The target is a response regulator receiver domain protein from Pasteurellaceae.

Target sequence: MNKILIVEDQEEKRNEIEKFILSLDIKAEINNKTSLRGALKEISNNQSAYSLIILDMSLPSYDPSEDDINGGEPESFAGAEILSQMHLRHINIPTIVITQFSKFIGVNVEFKDLDKLFNSKYCDFYKGSIFYNSIDNKWKKELDQLISNLFLKEIN

Starting minibinder sequence: HPFSKLSEEEQFELRRAIIRIFLSFMSRIFGDDDDDDGGGANSEIFVIFLYLLLDFMEALDIYFDQ

Computed backbone of the complex, before any changes:
């Protein structure tokens, strides 16, 4: 059984990713977290349980509550911080970034530069970044390829 | 160390504050109103500063564990 954590606050995107993963020929159990704080706690407390993390870059800091039903404003640095905390704690769960993200607080950041950064610092567990566009299915093909490389390796 | 007395929640909040200040400052320097003739150059330079921020935050977390 492959336990997969999806860290994503947008309900429709989260549901589409989950639906697609479950359609693949892998035995998957999927858990979800929607905030930076919630994801960090889950990853820290369940380090050996997960085979894959699907990670968005922009996340609210906190889980929703009665005092703040959105859990705070989305933080564009949240995904990078999760990668950094995993690195520091030697948590080497394969991680794929899936995001619509194109700006860090008003600065256009090209995907290639962000990918180079993550490959440079987090190569032990960072497996790649996928641009999510709800209009097309390109992210599905890319995700299928990365998941296949992780779980369905060719026999040499 | 004075920071070694911080709870996990206080450490989380301190990281939020540092990151927000840093990114706010960087946004002011490299934001959308920057009339640079190479948008790609801003992206590369900004990512170098993100690299440095990540290194700084990781060093700070090591300090907290002492």

The structures and outcomes described here all come from computation, and none has been checked by experiment.

## Design 1: L53P

With L53P in its second helix, the design was expected to be a weaker binder than the starting sequence. Proline still touched target F77, as leucine had, but binder L54 and E58 lost contact with target Y122. Proline lacks the backbone NH that a helix needs for hydrogen bonding, so it may have disturbed the neighboring turns.

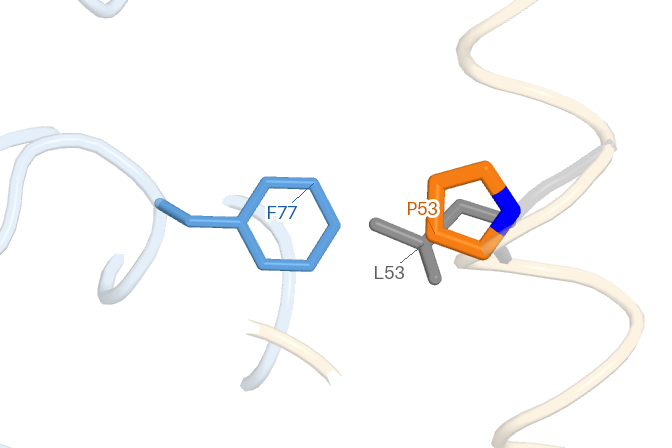
Binder L53P near target F77, with the old side chain in gray, the new one in orange and the target in blue. Only one of the repeated predictions is pictured each time, with dashes for its possible hydrogen bonds; the discussion ignores those that don't recur across predictions.

## Design 2: S27N and D32S

S27N in the first helix and D32S in the connecting loop left predicted binding about the same. Asparagine stayed against target I105 without serine's hydrogen bond to its backbone, while S32 gave up a salt bridge with target K103. Neither polar contact appeared essential, and the parent sequence was retained.

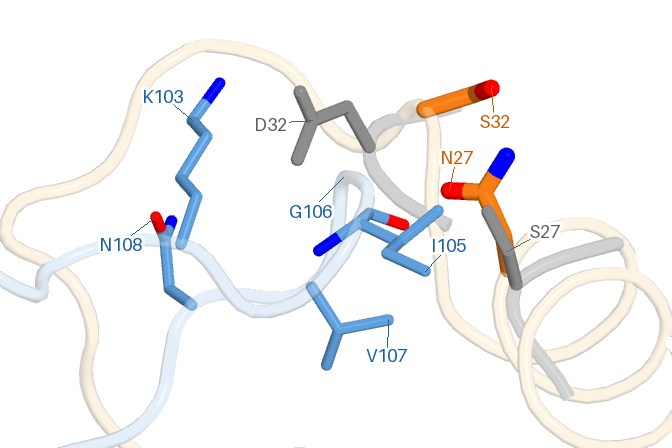
S27N and D32S with target K103, I105, G106, V107 and N108.

## Design 3: R16N

R16N, in the first helix, was expected to make a weaker binder. Arginine had rested against target L36 and formed a salt bridge with target E81. The shorter, neutral asparagine only grazed the surface, and binder I19 and L53 lost contact with target F77. Both reach and positive charge probably mattered here.

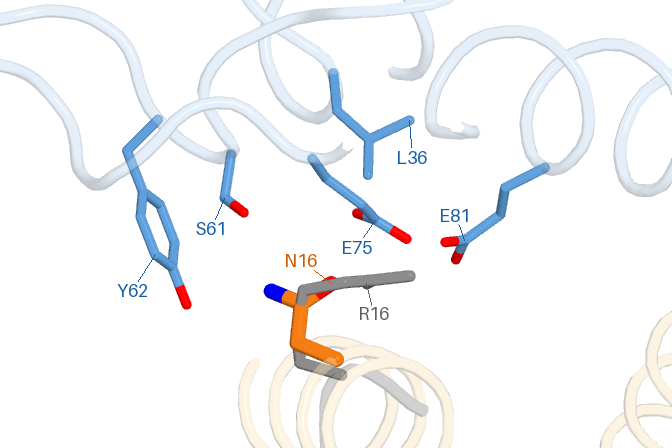
R16N among target L36, S61, Y62, E75 and E81.

## Design 4: R15V and R16K

Combining R15V and R16K in the first helix gave what was expected to be a much weaker binder. Both arginines had formed salt bridges with target E81. Valine cannot do so, and lysine keeps the charge but offers fewer hydrogen bonds. The complex could not be modelled reliably, so the new contacts and each substitution's share remained unknown.

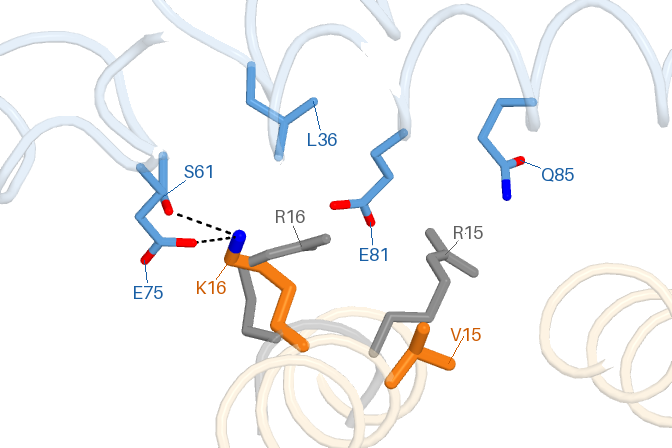
R15V and R16K with target L36, S61, E75, E81 and Q85.

## Design 5: F46I and E58D

The second-helix substitutions F46I and E58D made little difference to predicted binding. Isoleucine kept phenylalanine's contacts with target V107 and V109 but missed F104. The shorter aspartate still hydrogen-bonded to target S84, though it no longer reached K121 or Y122. Both smaller residues seemed tolerable, but neither was carried forward.

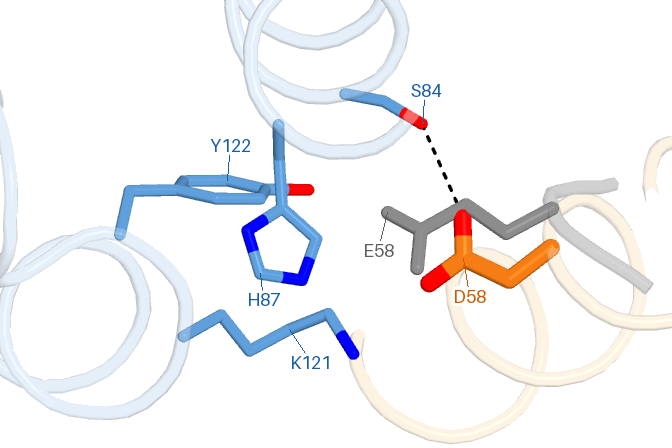
E58D near target S84, H87, K121 and Y122.

## Design 6: E9L and V47A

With E9L in the first helix and V47A in the second, the design was expected to bind about as well as the parent sequence. L9 lay against target R37 instead of forming a salt bridge, and binder E8 took over that pairing, perhaps compensating. Alanine retained little of valine's contact with target D113 and L117. Neither substitution was kept.

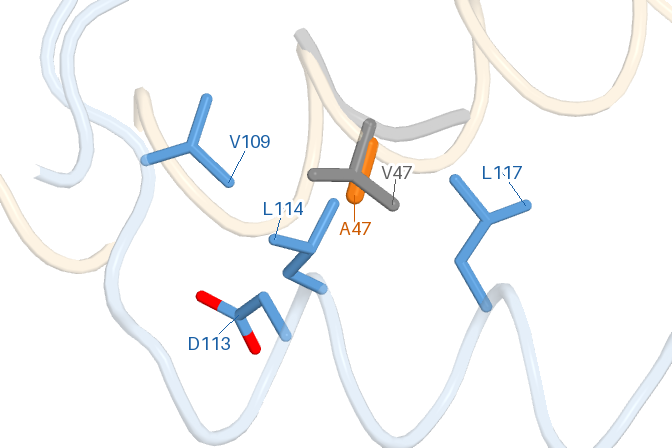
V47A beside target V109, D113, L114 and L117.

## Design 7: R20W and F30S

A weaker binder was expected from R20W and F30S, both in the first helix. R20 had formed a salt bridge with target E75, and F30 had covered target V107. Losing either the charge or the nonpolar ring could have been responsible, but the predicted arrangement was too uncertain to show what the replacements did.

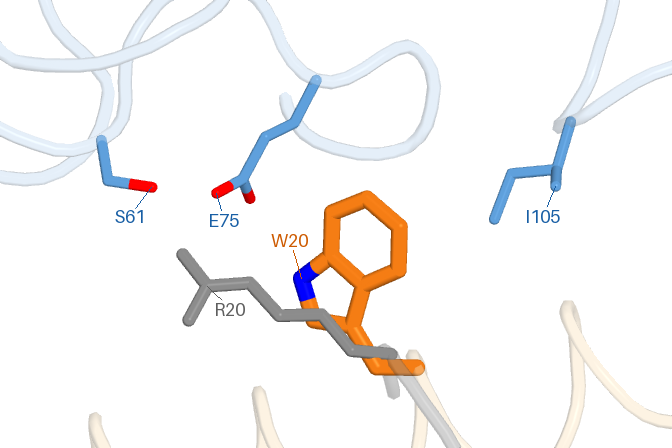
R20W with target S61, E75 and I105.

## Design 8: G31L and L54E

G31L in the loop, together with L54E in the second helix, was expected to yield a far weaker binder. G31 had only brushed the target, whereas L54 had nestled among target F77, A80, L117, K121 and Y122. Burying a carboxylate in that largely nonpolar patch is plausibly costly, although losing glycine could also have strained the loop. No dependable model of the complex emerged to separate these explanations.

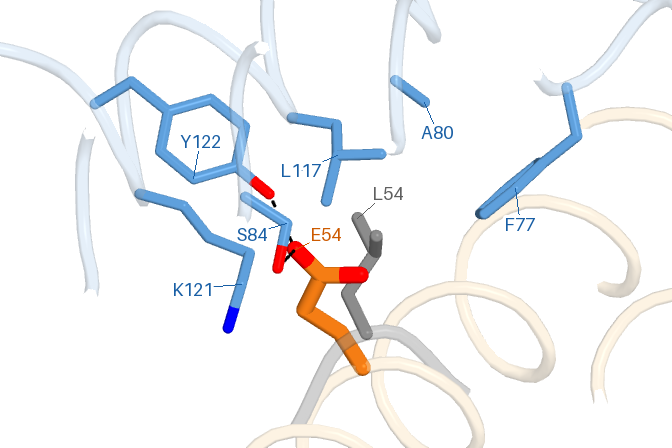
L54E among target F77, A80, S84, L117, K121 and Y122.

## Design 9: F3L and Y51S

The design carrying F3L near the N-terminus and Y51S in the second helix was expected to be a stronger binder, and it became the parent sequence. Position 3 had no lasting target contact before or after. Tyrosine had lain against target L117 and K121, which serine only skimmed, and binder E58 lost its links to target K121 and Y122. These contacts did not explain the gain, and neither substitution could be credited alone.

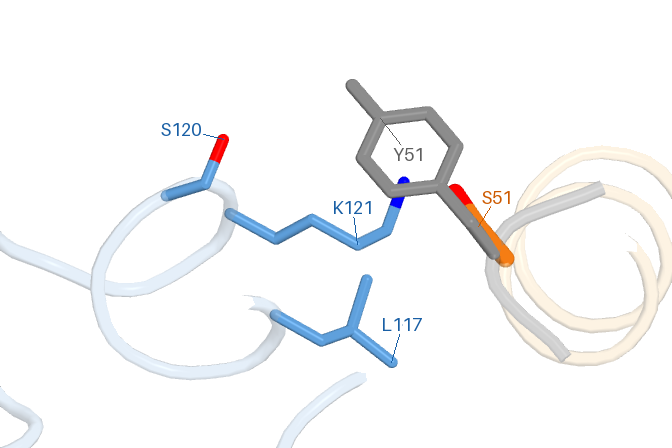
Y51S near target L117, S120 and K121.

## Design 10: I19M

I19M, in the first helix, was expected to give a stronger binder and was carried forward. Isoleucine had contacted target F77, while methionine lay loosely near E75 and E81. Binder L53 and L54 also left F77, but F12 gained contact with target L40, and R16 gained contact with target L36 and a salt bridge with E75. The flexible, unbranched methionine may have let its neighbors settle more favorably.

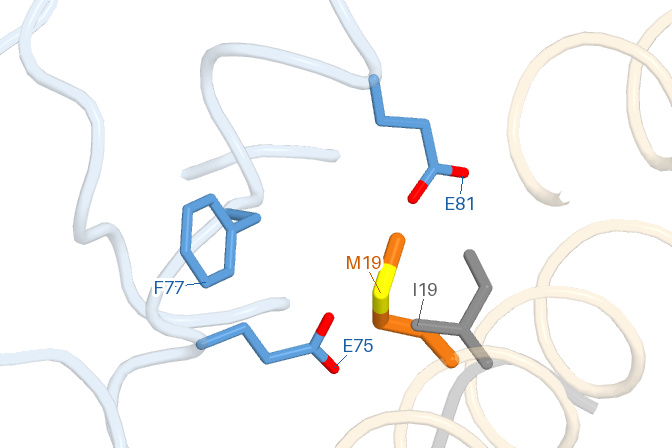
I19M with target E75, F77 and E81.

## Design 11: R16N and S51K

Pairing R16N in the first helix with S51K in the second was expected to produce a weaker binder. Asparagine hydrogen-bonded to target S61 but gave up arginine's contact with L36 and its salt bridges with E75 and E81. Lysine touched target L117, as serine did in the current parent sequence. Given design 3, R16N was the likelier cause.

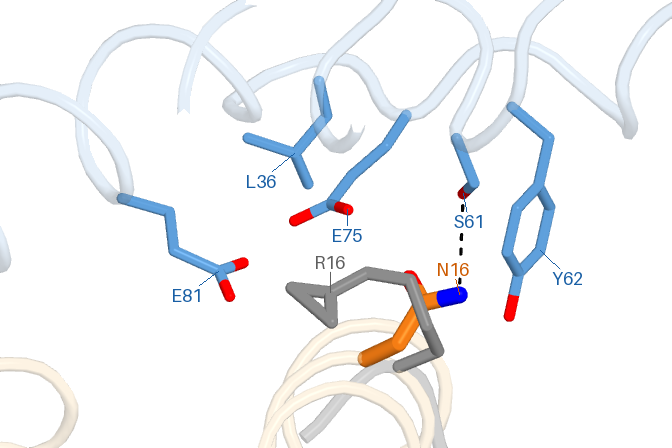
R16N beside target L36, S61, Y62, E75 and E81.

## Design 12: R16M and L50F

With R16M in the first helix and L50F in the second, a weaker binder was expected. Methionine lay against target L36, F77 and E81 but could not form arginine's salt bridges. At position 50, phenylalanine kept target L117 and exchanged F77 for A80 and F104. Either the missing charge or the added bulk could have accounted for the result.

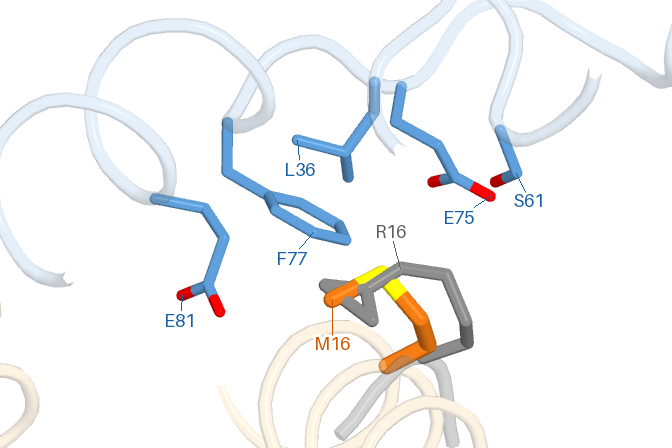
R16M near target L36, S61, E75, F77 and E81.

## Design 13: L50F

L50F alone was also expected to make a weaker binder. The ring met target A80 and F104 in place of leucine's partners, F77 and L117. Binder F46 lost F77 too, and R16 lost target L36 and its salt bridge with E81. The larger residue seemed to shift the fit of both helices, so the previous outcome could not be pinned on R16M.

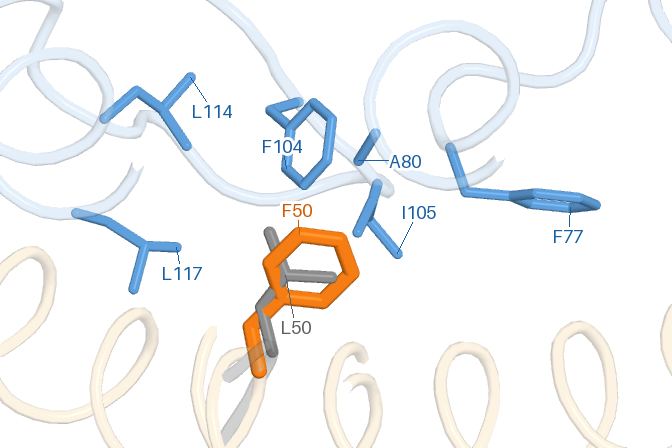
L50F among target F77, A80, F104, I105, L114 and L117.

## Design 14: E13D and I62L

Predicted binding was essentially unchanged by E13D in the first helix and I62L in the second. Aspartate preserved glutamate's hydrogen bond to target Y62, and leucine replaced isoleucine against target L88. Similar chemistry apparently did the same jobs, and the parent sequence stayed as it was.

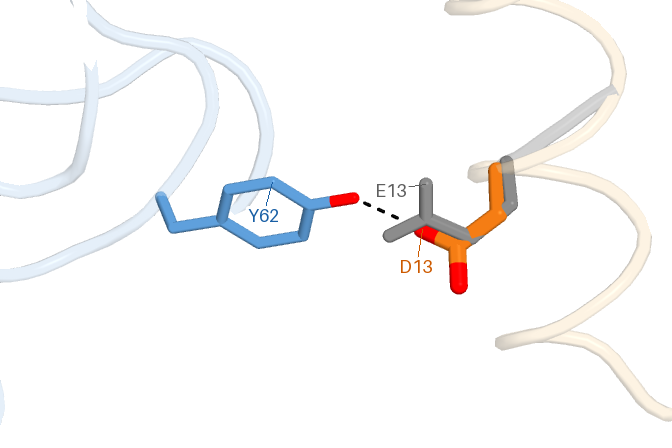
E13D next to target Y62.

## Design 15: R16F and L23N

The first-helix pair R16F and L23N was expected to be a much weaker binder. Phenylalanine contacted target L36, S61 and Y62 but left E75 and E81 without their salt bridges to position 16. N23 touched target F77 and I105, putting a polar amide where leucine had offered F77 a hydrocarbon surface. Both substitutions plausibly contributed, since a contact helps little when its chemistry is mismatched.

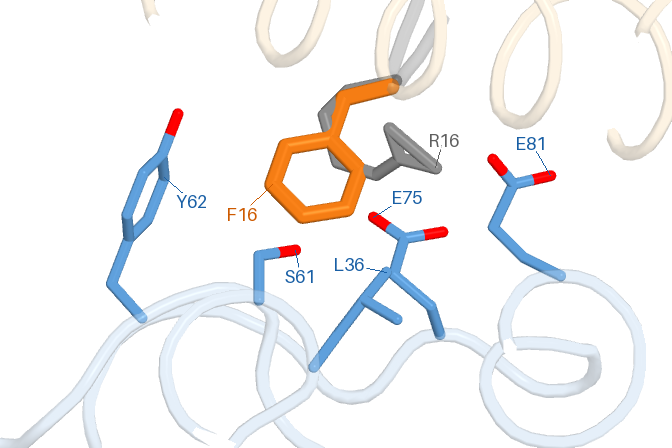
R16F with target L36, S61, Y62, E75 and E81.

## Design 16: G39A and E44R

G39A and E44R, early in the second helix, were expected to give a stronger binder and entered the parent sequence. Glutamate had placed a negative charge near target D113. Arginine made only slight contact there, suggesting relief of repulsion rather than a new salt bridge. Alanine, like glycine, merely brushed target N108, but may have steadied the helix. Their separate contributions were unresolved.

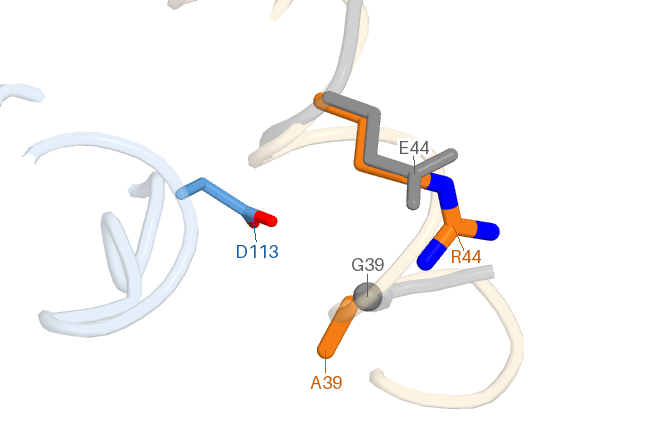
G39A and E44R, shown with target D113.

## Design 17: E9D and D61E

With E9D in the first helix and D61E in the second, the design was expected to be a similar binder to the parent sequence. The shorter D9 kept the salt bridge with target R37 but lost that with K41. The longer E61 retained target Q85 and L88 and added a salt bridge with R89. Gain and loss may have cancelled, and neither substitution was kept.

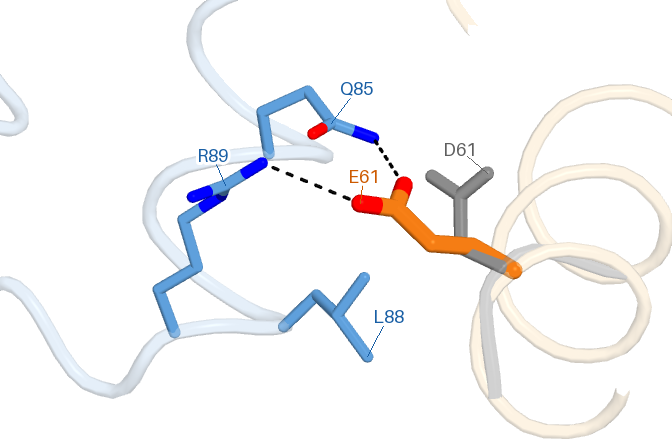
D61E near target Q85, L88 and R89.

## What the target wants from a binder

Design 16 was the best overall. It carried F3L, I19M, G39A, E44R and Y51S, had a confidently modelled interface, and was expected to be a much stronger binder than the starting sequence.

Final sequence: HPLSKLSEEEQFELRRAIMRIFLSFMSRIFGDDDDDDGAGANSRIFVIFLSLLLDFMEALDIYFDQ

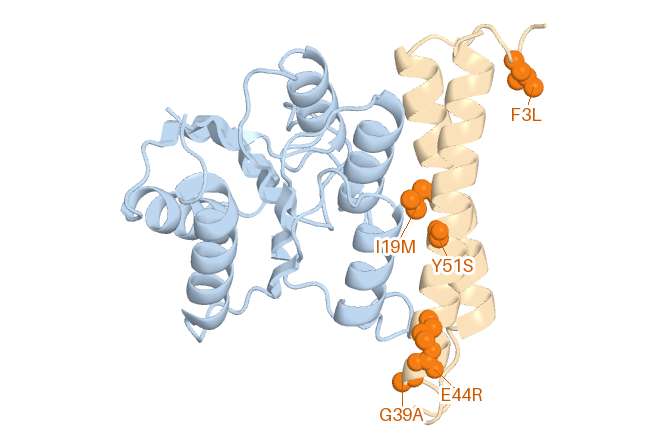
The final complex, with the target in pale blue, the binder in pale orange and side chains that differ from the start as orange spheres.

The predictions favored a nonpolar face spanning both helices. Binder M19, L23, F46 and L50 gathered around target F77, while F12 covered target L36, L40 and Y62, F30 covered V107, and L54 met A80 and S84. Fit mattered as well as hydrophobicity: methionine was preferred to isoleucine at position 19, and leucine to phenylalanine at 50.

Around that face, the predictions favored complementary charges. Binder R15 and R16 paired with target E81, R16 also reached E75, and every design replacing R16 was expected to be a weaker binder, though only R16N was tried alone. Binder E8 and E9 faced target R37, D55 met K121, and S43, E58 and D61 supplied hydrogen bonds. Positions 9, 13, 27, 32, 46, 47, 58, 61 and 62 tolerated the substitutions tried, and position 51 did not need a large ring.

The predictions argued against proline at position 53 and, less certainly because the evidence came from paired substitutions, against polar or charged residues at 23, 30 and 54 and an acidic side chain at 44, beside target D113.